Client: The target is peptide methionine sulfoxide reductase MsrB, from Pseudomonadota.

Target sequence: MTLPSKDELRARLTPEQFRVTQKAGTEKPFNNAYNDCKEPGVYHCVCCDEPLYDAAHKFDSGTGWPSYFQPITATSVREKADRSLFMRARTEILCARCDAHLGHVFDDGPAPTGKRYCMNSASMVLKPADD

Starting minibinder: MTKEQLAMYFASQALDVLYAAGVPPEEVLRKRERAKKMSDKERLKFVREVFDKYPKLVEREYLEEFEELEKAMQ

Here is the predicted structure of the unmutated complex.
């Protein structure tokens, strides 16, 4: 299936989902769909439906945003260097299929990977596990 | 957000400041785990210490919001 156009996304996505995924916005912490979510399943890109994160890899980072120690596969997301005023540049995380902005990854995460993938809930849709 | 959520949010922001300042990631992780166990008062003190040490890494709006929280929790 071809990738969605911006016009299709604007028509289908909420303004917040569009702002986050297409304009690299950041949602508010804590008051978002998945920060406190503990349901099993797979988080998919809200734009193109690419599977991104397994709920089994989710952890409580204390940040107010849903956090994962790895993507569902090594190629599910793409890293992009982010320009920053900080001494250490941030690394942006994009959907590997459609380049939707998802969030950022940091090296201060837990075992086994040491990574903290800090994602916007508005960039994803949880598909619950089957019974 | 509750005051407890705000205190934890700002503690997390302070940890991101330490990360940006070049603090080793394993030390940031230890401090992040410690922050989850802190009282709200301990979190506010930690945040103040970090923001005072690295003021150039703290956006003015964040500092203003933090100062409102400090005042509200006195």
């Amino acid at each position: 299936m071809t990738l969605p156009s911006k016009d299709e996304l604007r028509a289908r996505l909420t303004p917040e989902q569009f702002r986050v995924t297409q304009k690299a916005g950041t949602e508010k912490p804590f008051n978002n769909a998945y920060n406190d979510c503990k349901e099993p399943g797979v988080y998919h890109c809200v734009c193109c439906d690419e599977p991104l994160y397994d709920a089994a890899h989710k952890f409580d980072s204390g940040t107010g945003w849903p956090s994962y120690f790895q993507p569902i596969t090594a190629t599910s997301v793409r890293e992009k260097a982010d320009r920053s005023l900080f001494m250490r540049a941030r690394t942006e995380i994009l959907c590997a299929r459609c380049d939707a902005h998802l969030g950022h990854v940091f090296d201060d995460g837990p075992a086994p990977t040491g990574k903290r993938y800090c994602m916007n809930s508005a960039s994803m849709v949880l598909k619950p596990a089957d019974d | 957000m509750t005051k407890e959520q705000l205190a934890m949010y700002f503690a997390s922001q302070a940890l991101d400041v330490l990360y940006a300042a070049g603090v080793p990631p394993e030390e940031v992780l230890r401090k992040r785990e410690r922050a989850k166990k802190m009282s709200d008062k301990e979190r506010l003190k930690f945040v103040r210490e970090v923001f005072d040490k690295y003021p150039k890494l703290v956006e003015r709006e964040y500092l203003e919001e933090f100062e409102e929280l400090e005042k509200a929790m006195q």

Consultant: All structures and outcomes here are computed predictions, untested by experiment.

Client: What does swapping binder Leu29 to Phe do in the first round?

Consultant: Predicted binding is stronger. On the binder's second helix, leucine rests against target Asp108 and Gly109. The larger ring keeps both and reaches Pro110, whose nonpolar ring probably suits an aromatic partner. This becomes the template, the design that further swaps build on.

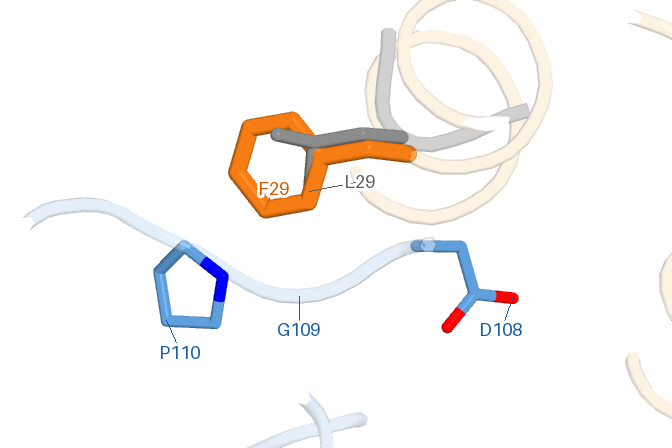
Leu29 to Phe, with the old side chain gray, the new one orange, and target Asp108, Gly109 and Pro110 blue. Dashes in these pictures mark polar contacts in a single prediction; the text counts only contacts that most of the models share.

Client: And Pro24 to Ser with Phe29 to Asn?

Consultant: The pair is predicted to bind far more weakly, with no reliable placement on the target. Small, polar asparagine may cover target Asp108 through Pro110 poorly. Binder Pro24 has no lasting contact but may stiffen its loop, so either swap could be responsible.

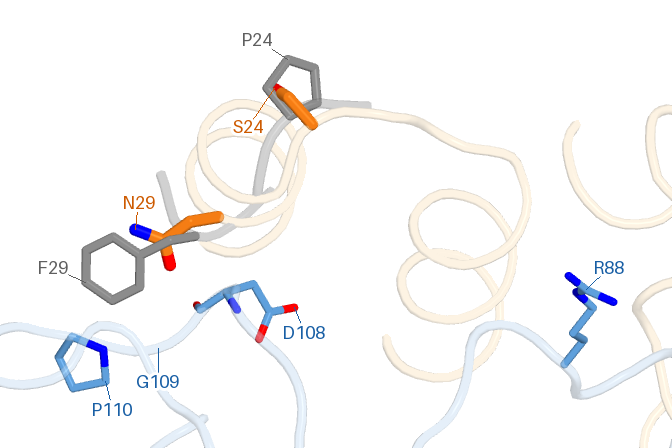
Phe29 to Asn and Pro24 to Ser, with target Arg88, Asp108, Gly109 and Pro110.

Client: What about Arg32 to Ala?

Consultant: Predicted binding is much weaker, and the docking becomes uncertain. This second-helix arginine touches target Thr63 and forms a salt bridge with Asp108. Alanine cannot make that charge pair, which apparently outweighs any repulsion from nearby target Arg116.

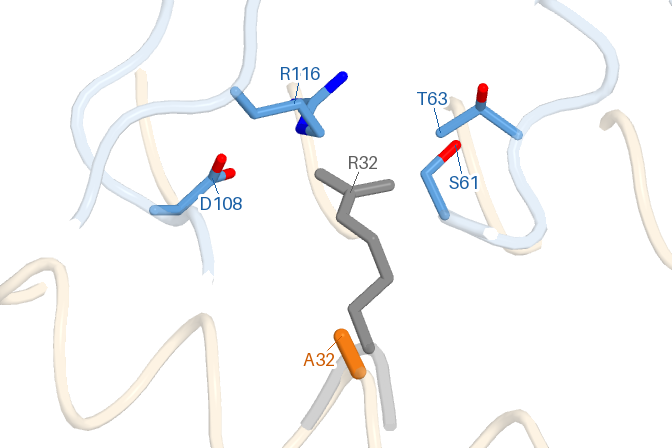
Arg32 to Ala, laid onto the template's pose, with target Ser61, Thr63, Asp108 and Arg116.

Client: How do Met8 to Gln and Val47 to Ala fare?

Consultant: Together they are predicted to bind more tightly, and both enter the template. On the first helix, glutamine keeps methionine's contact with target Phe30 but drops Gly62, while binder Tyr19 gains contact with target Asp107. Position 47, on the third helix, has no consistent target contact before or after. The contacts don't clearly explain the gain, and neither swap can be credited alone.

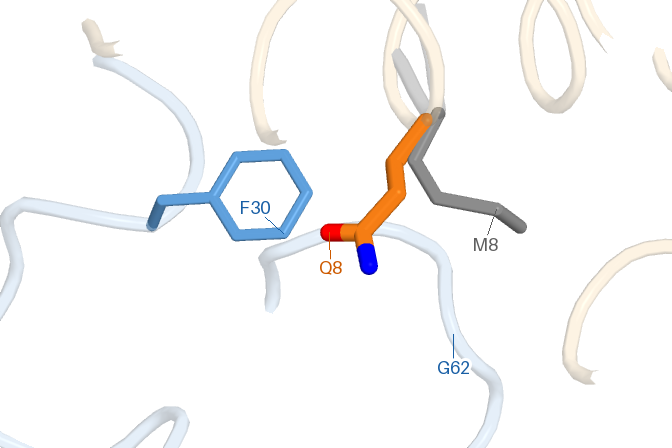
Met8 to Gln, with target Phe30 and Gly62.

Client: What happens with Arg32 to Thr?

Consultant: Binding is predicted to be far weaker, and no dependable complex emerges. Threonine is polar, but presumably too short, and lacking the charge, to replace the salt bridge to target Asp108.

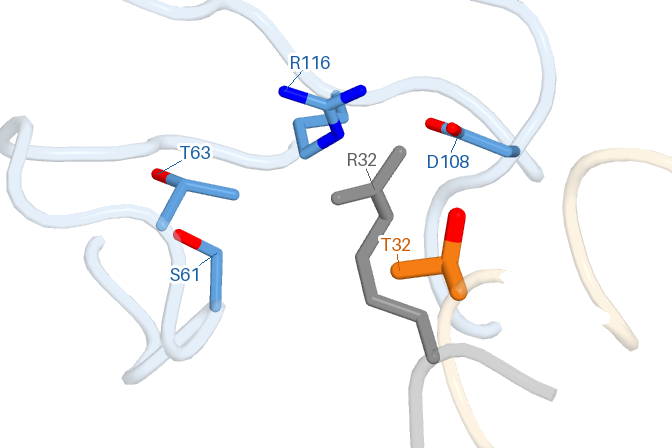
Arg32 to Thr, with target Ser61, Thr63, Asp108 and Arg116.

Client: And Gln5 to Leu with Gln8 to Phe?

Consultant: That design is predicted to bind much more weakly. Both first-helix glutamines lie against target Phe30. Greasier side chains might seem suited to that ring, but the binder no longer settles convincingly, leaving no contacts to explain why.

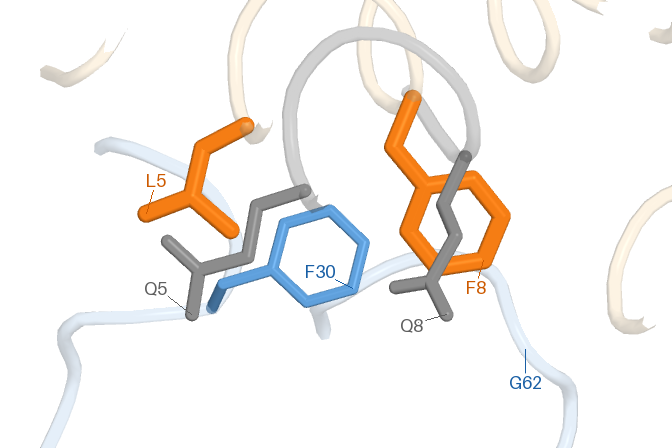
Gln5 to Leu and Gln8 to Phe, with target Phe30 and Gly62.

Client: What about Val28 to Pro with Leu57 to Glu?

Consultant: Predicted binding is far weaker, with no trustworthy arrangement. In the template, Val28 meets target Asp108, and Leu57, in a binder loop, meets target Phe86. Proline may distort the second helix, and glutamate would put charge beside a nonpolar ring; this round cannot separate them.

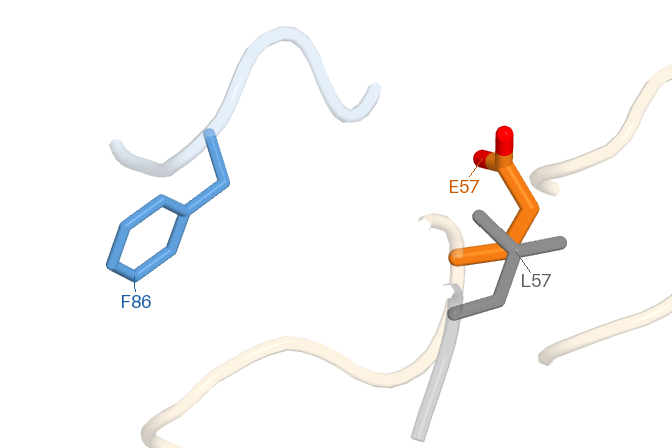
Leu57 to Glu, with target Phe86.

Client: How does Ala20 to Lys do?

Consultant: Predicted binding is about the same, so the template keeps alanine. A backbone hydrogen bond from this first-helix position to target Arg88 gives way to glancing contacts with Met87 and Arg88. Binder Leu57 also picks up target Met87, perhaps balancing the loss.

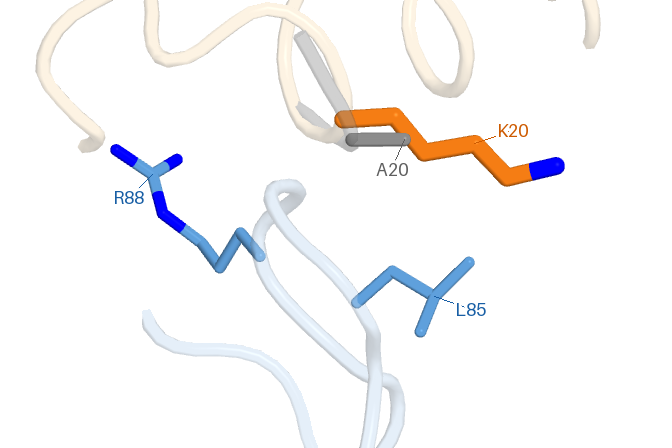
Ala20 to Lys, with target Leu85 and Arg88.

Client: And Gln5 to Asp?

Consultant: It is predicted to bind more weakly. Aspartate still touches target Phe30, but binder Met1 leaves that ring, and binder Ala20 and Gly22 lose their backbone hydrogen bonds to target Arg88. The shorter, charged side chain may shift how the first helix sits.

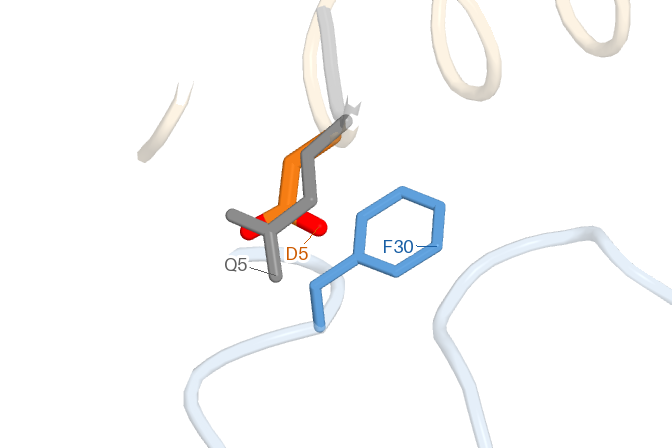
Gln5 to Asp, with target Phe30.

Client: What does Asp16 to Tyr do?

Consultant: It weakens predicted binding. This first-helix position trades a salt bridge with target Arg116 for contacts with Arg90 and Phe106. Other contacts rearrange too, but the added packing seems not to repay the lost charge pair.

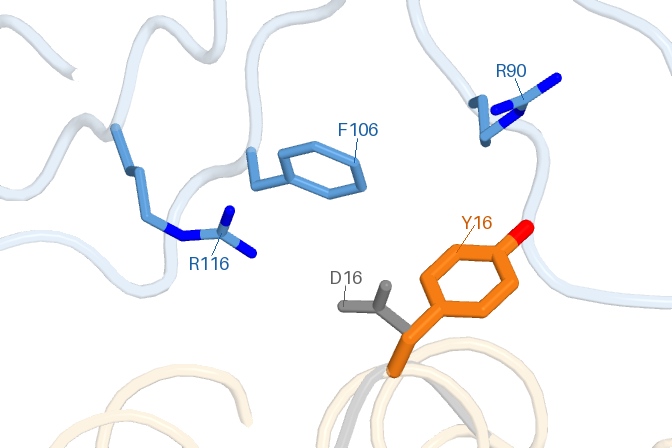
Asp16 to Tyr, with target Arg90, Phe106 and Arg116.

Client: How about Gln5 to Arg with Val28 to Gly?

Consultant: Predicted binding is weaker. Arginine keeps target Phe30 and adds a salt bridge to target Asp36, but glycine only grazes target Asp108, and binder Met1 and Tyr19 lose contacts. Glycine may also loosen the helix, though neither swap is isolated.

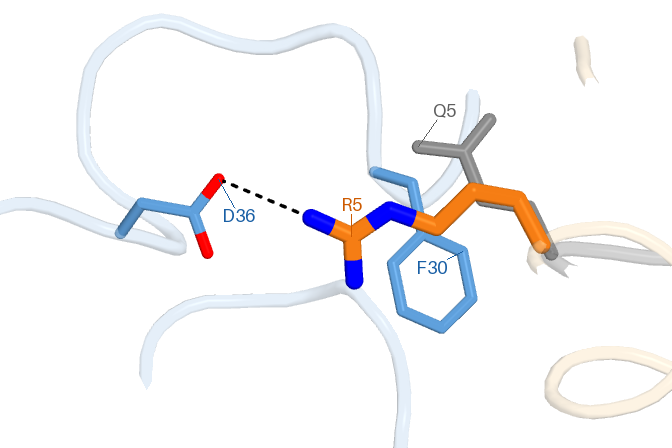
Gln5 to Arg, with target Phe30 and Asp36.

Client: And Phe29 to Ala?

Consultant: This variant is predicted to bind more weakly. Alanine keeps target Asp108 but misses Gly109 and Pro110, and binder Tyr19 and Ala20 lose their hold on target Arg88. New first-helix contacts with target Trp65 and Thr63 apparently don't compensate. Position 29 seems to need reach.

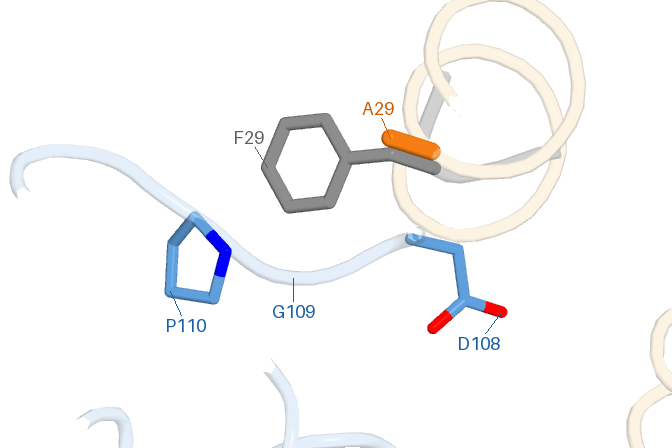
Phe29 to Ala, with target Asp108, Gly109 and Pro110.

Client: What comes of Gln5 to Ala with Pro25 to Val?

Consultant: Much weaker predicted binding, without a credible docking. Alanine offers target Phe30 less surface, while valine replaces a proline that starts the second helix and touches target Asp107. Either loss could matter.

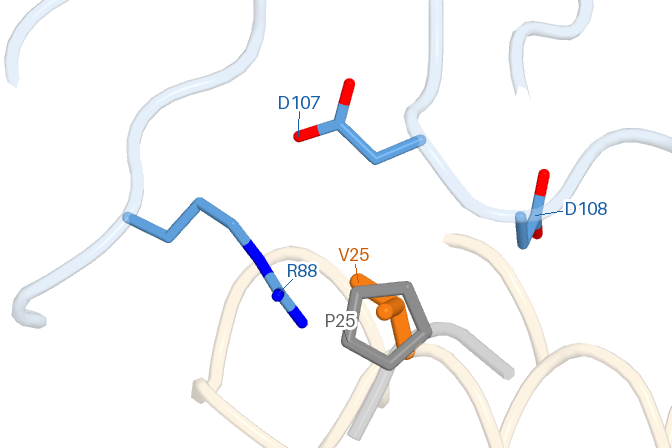
Pro25 to Val, with target Arg88, Asp107 and Asp108.

Client: And Gln5 to Asn with Arg32 to Leu?

Consultant: The pair is predicted to bind far more weakly, and its placement is unreliable. Leucine cannot form the salt bridge with target Asp108, which fits the earlier Arg32 swaps, though shortening the side chain beside target Phe30 may contribute.

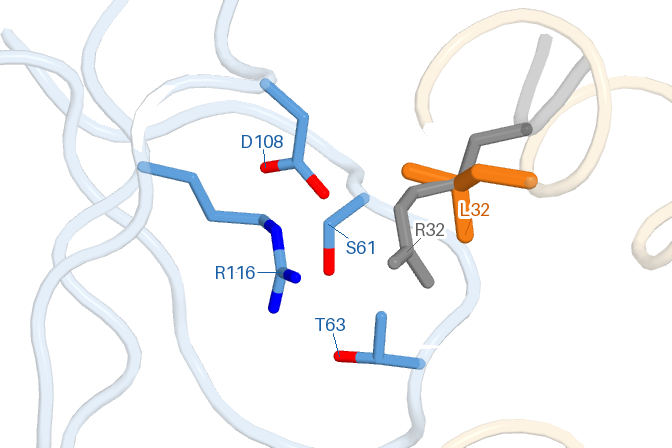
Arg32 to Leu, with target Ser61, Thr63, Asp108 and Arg116.

Client: What about Lys36 to Asp?

Consultant: Predicted binding is much weaker, with no well-defined complex. This second-helix lysine donates a hydrogen bond to the backbone of target Asp60 and touches Gly62. Aspartate cannot donate that bond from its side chain, and may be repelled by Asp60.

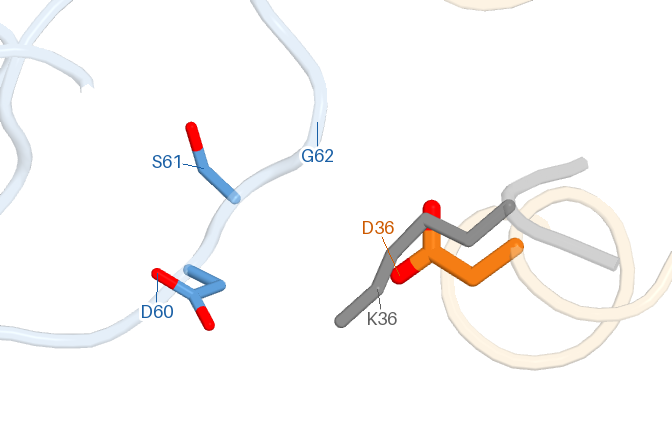
Lys36 to Asp, with target Asp60, Ser61 and Gly62.

Client: How does Glu33 to Asn fare?

Consultant: Binding is predicted to be weaker. This second-helix glutamate only brushes target Asp60, and asparagine makes no lasting contact. Binder Gly22 and Val23 lose backbone hydrogen bonds to target Arg88, but the local contacts don't explain why.

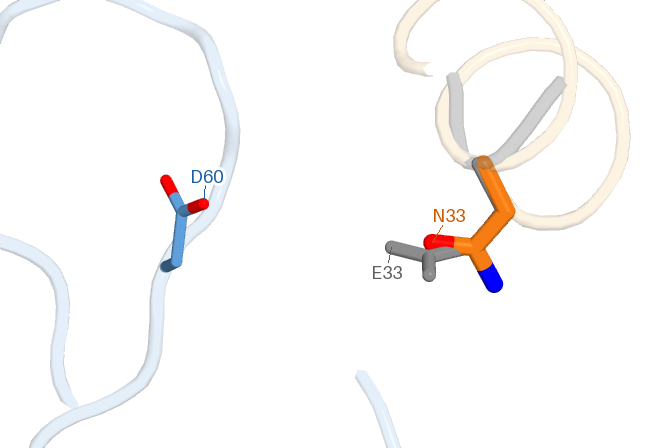
Glu33 to Asn, with target Asp60.

Client: And Tyr19 to Leu?

Consultant: It is predicted to bind more tightly, and joins the template. On the first helix, leucine keeps target Phe106 and Asp108 but gives up Asp107 and Arg88, and neighboring backbone hydrogen bonds to Arg88 disappear. Meanwhile binder Tyr9, Ala20 and Leu57 gain packing against target Trp65, Arg88 and Met87, respectively. A smaller nonpolar side chain may let the whole face seat better.

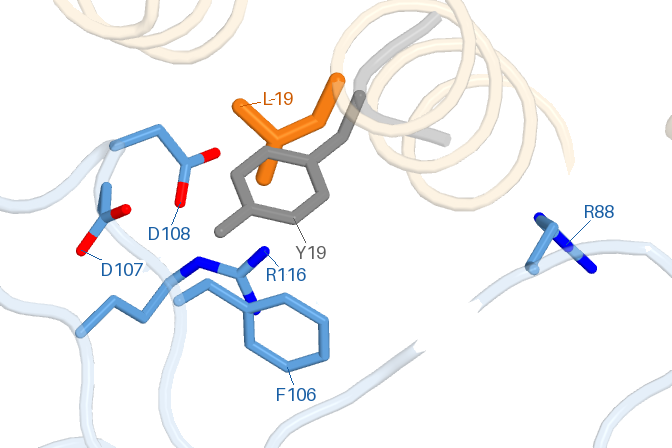
Tyr19 to Leu, with target Arg88, Phe106, Asp107, Asp108 and Arg116.

Client: What does Lys36 to Glu do?

Consultant: Predicted binding is far weaker. Glutamate touches target Gly62 and hydrogen-bonds to its backbone, but the bond to target Asp60 is gone. As with aspartate, negative charge seems unwelcome here.

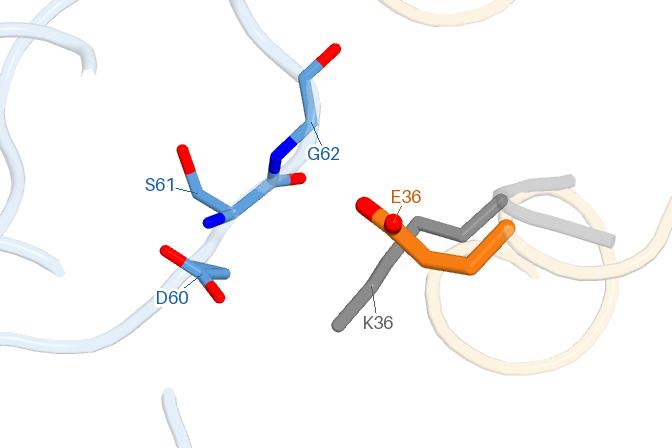
Lys36 to Glu, with target Asp60, Ser61 and Gly62.

Client: And Glu33 to Leu with Lys36 to Val?

Consultant: These are predicted to bind more weakly. Leucine finds no steady partner, while valine skims target Ser61 and Gly62 without bonding to Asp60. That lost bond is a plausible cause, but either swap may contribute.

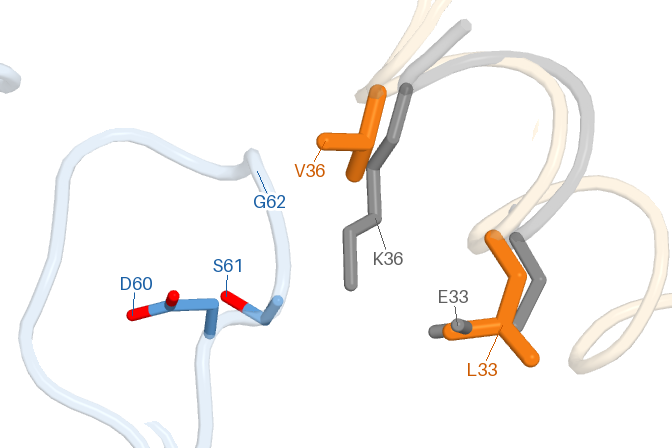
Glu33 to Leu and Lys36 to Val, with target Asp60, Ser61 and Gly62.

Client: Which design comes out best overall?

Consultant: The template carrying Met8 to Gln, Tyr19 to Leu, Leu29 to Phe and Val47 to Ala. It is predicted to bind far more tightly than the start, with a confidently modelled interface.

Its sequence: MTKEQLAQYFASQALDVLLAAGVPPEEVFRKRERAKKMSDKERLKFAREVFDKYPKLVEREYLEEFEELEKAMQ

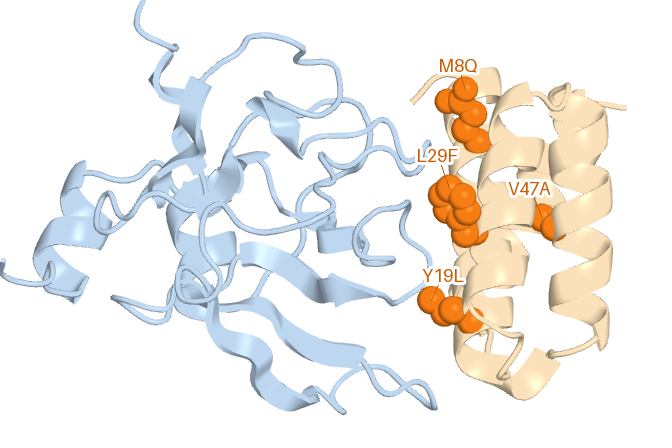
The final complex, with the target pale blue, the binder pale orange and side chains that differ from the start as orange spheres.

Client: So what does this target want from a binder?

Consultant: The predictions favor nonpolar side chains sized to fit the target's stretch from Phe106 to Pro110: leucine over tyrosine at binder position 19, and an aromatic ring at 29, supported by Pro25 and Val28. They also favor three charged binder residues: Arg32 paired with target Asp108, Asp16 paired with target Arg116, and Lys36 reaching the backbone of target Asp60.

Binder Met1, Gln5, Gln8 and Tyr9 cover the patch formed by target Pro29, Phe30 and Trp65, and no design replacing Gln5 does better. The predictions argue most strongly against losing Arg32 or putting an acid at 36, and also against shrinking Phe29 or trading Asp16's charge for bulk. Even Glu33, at the edge of the binder's interface, looks worth keeping.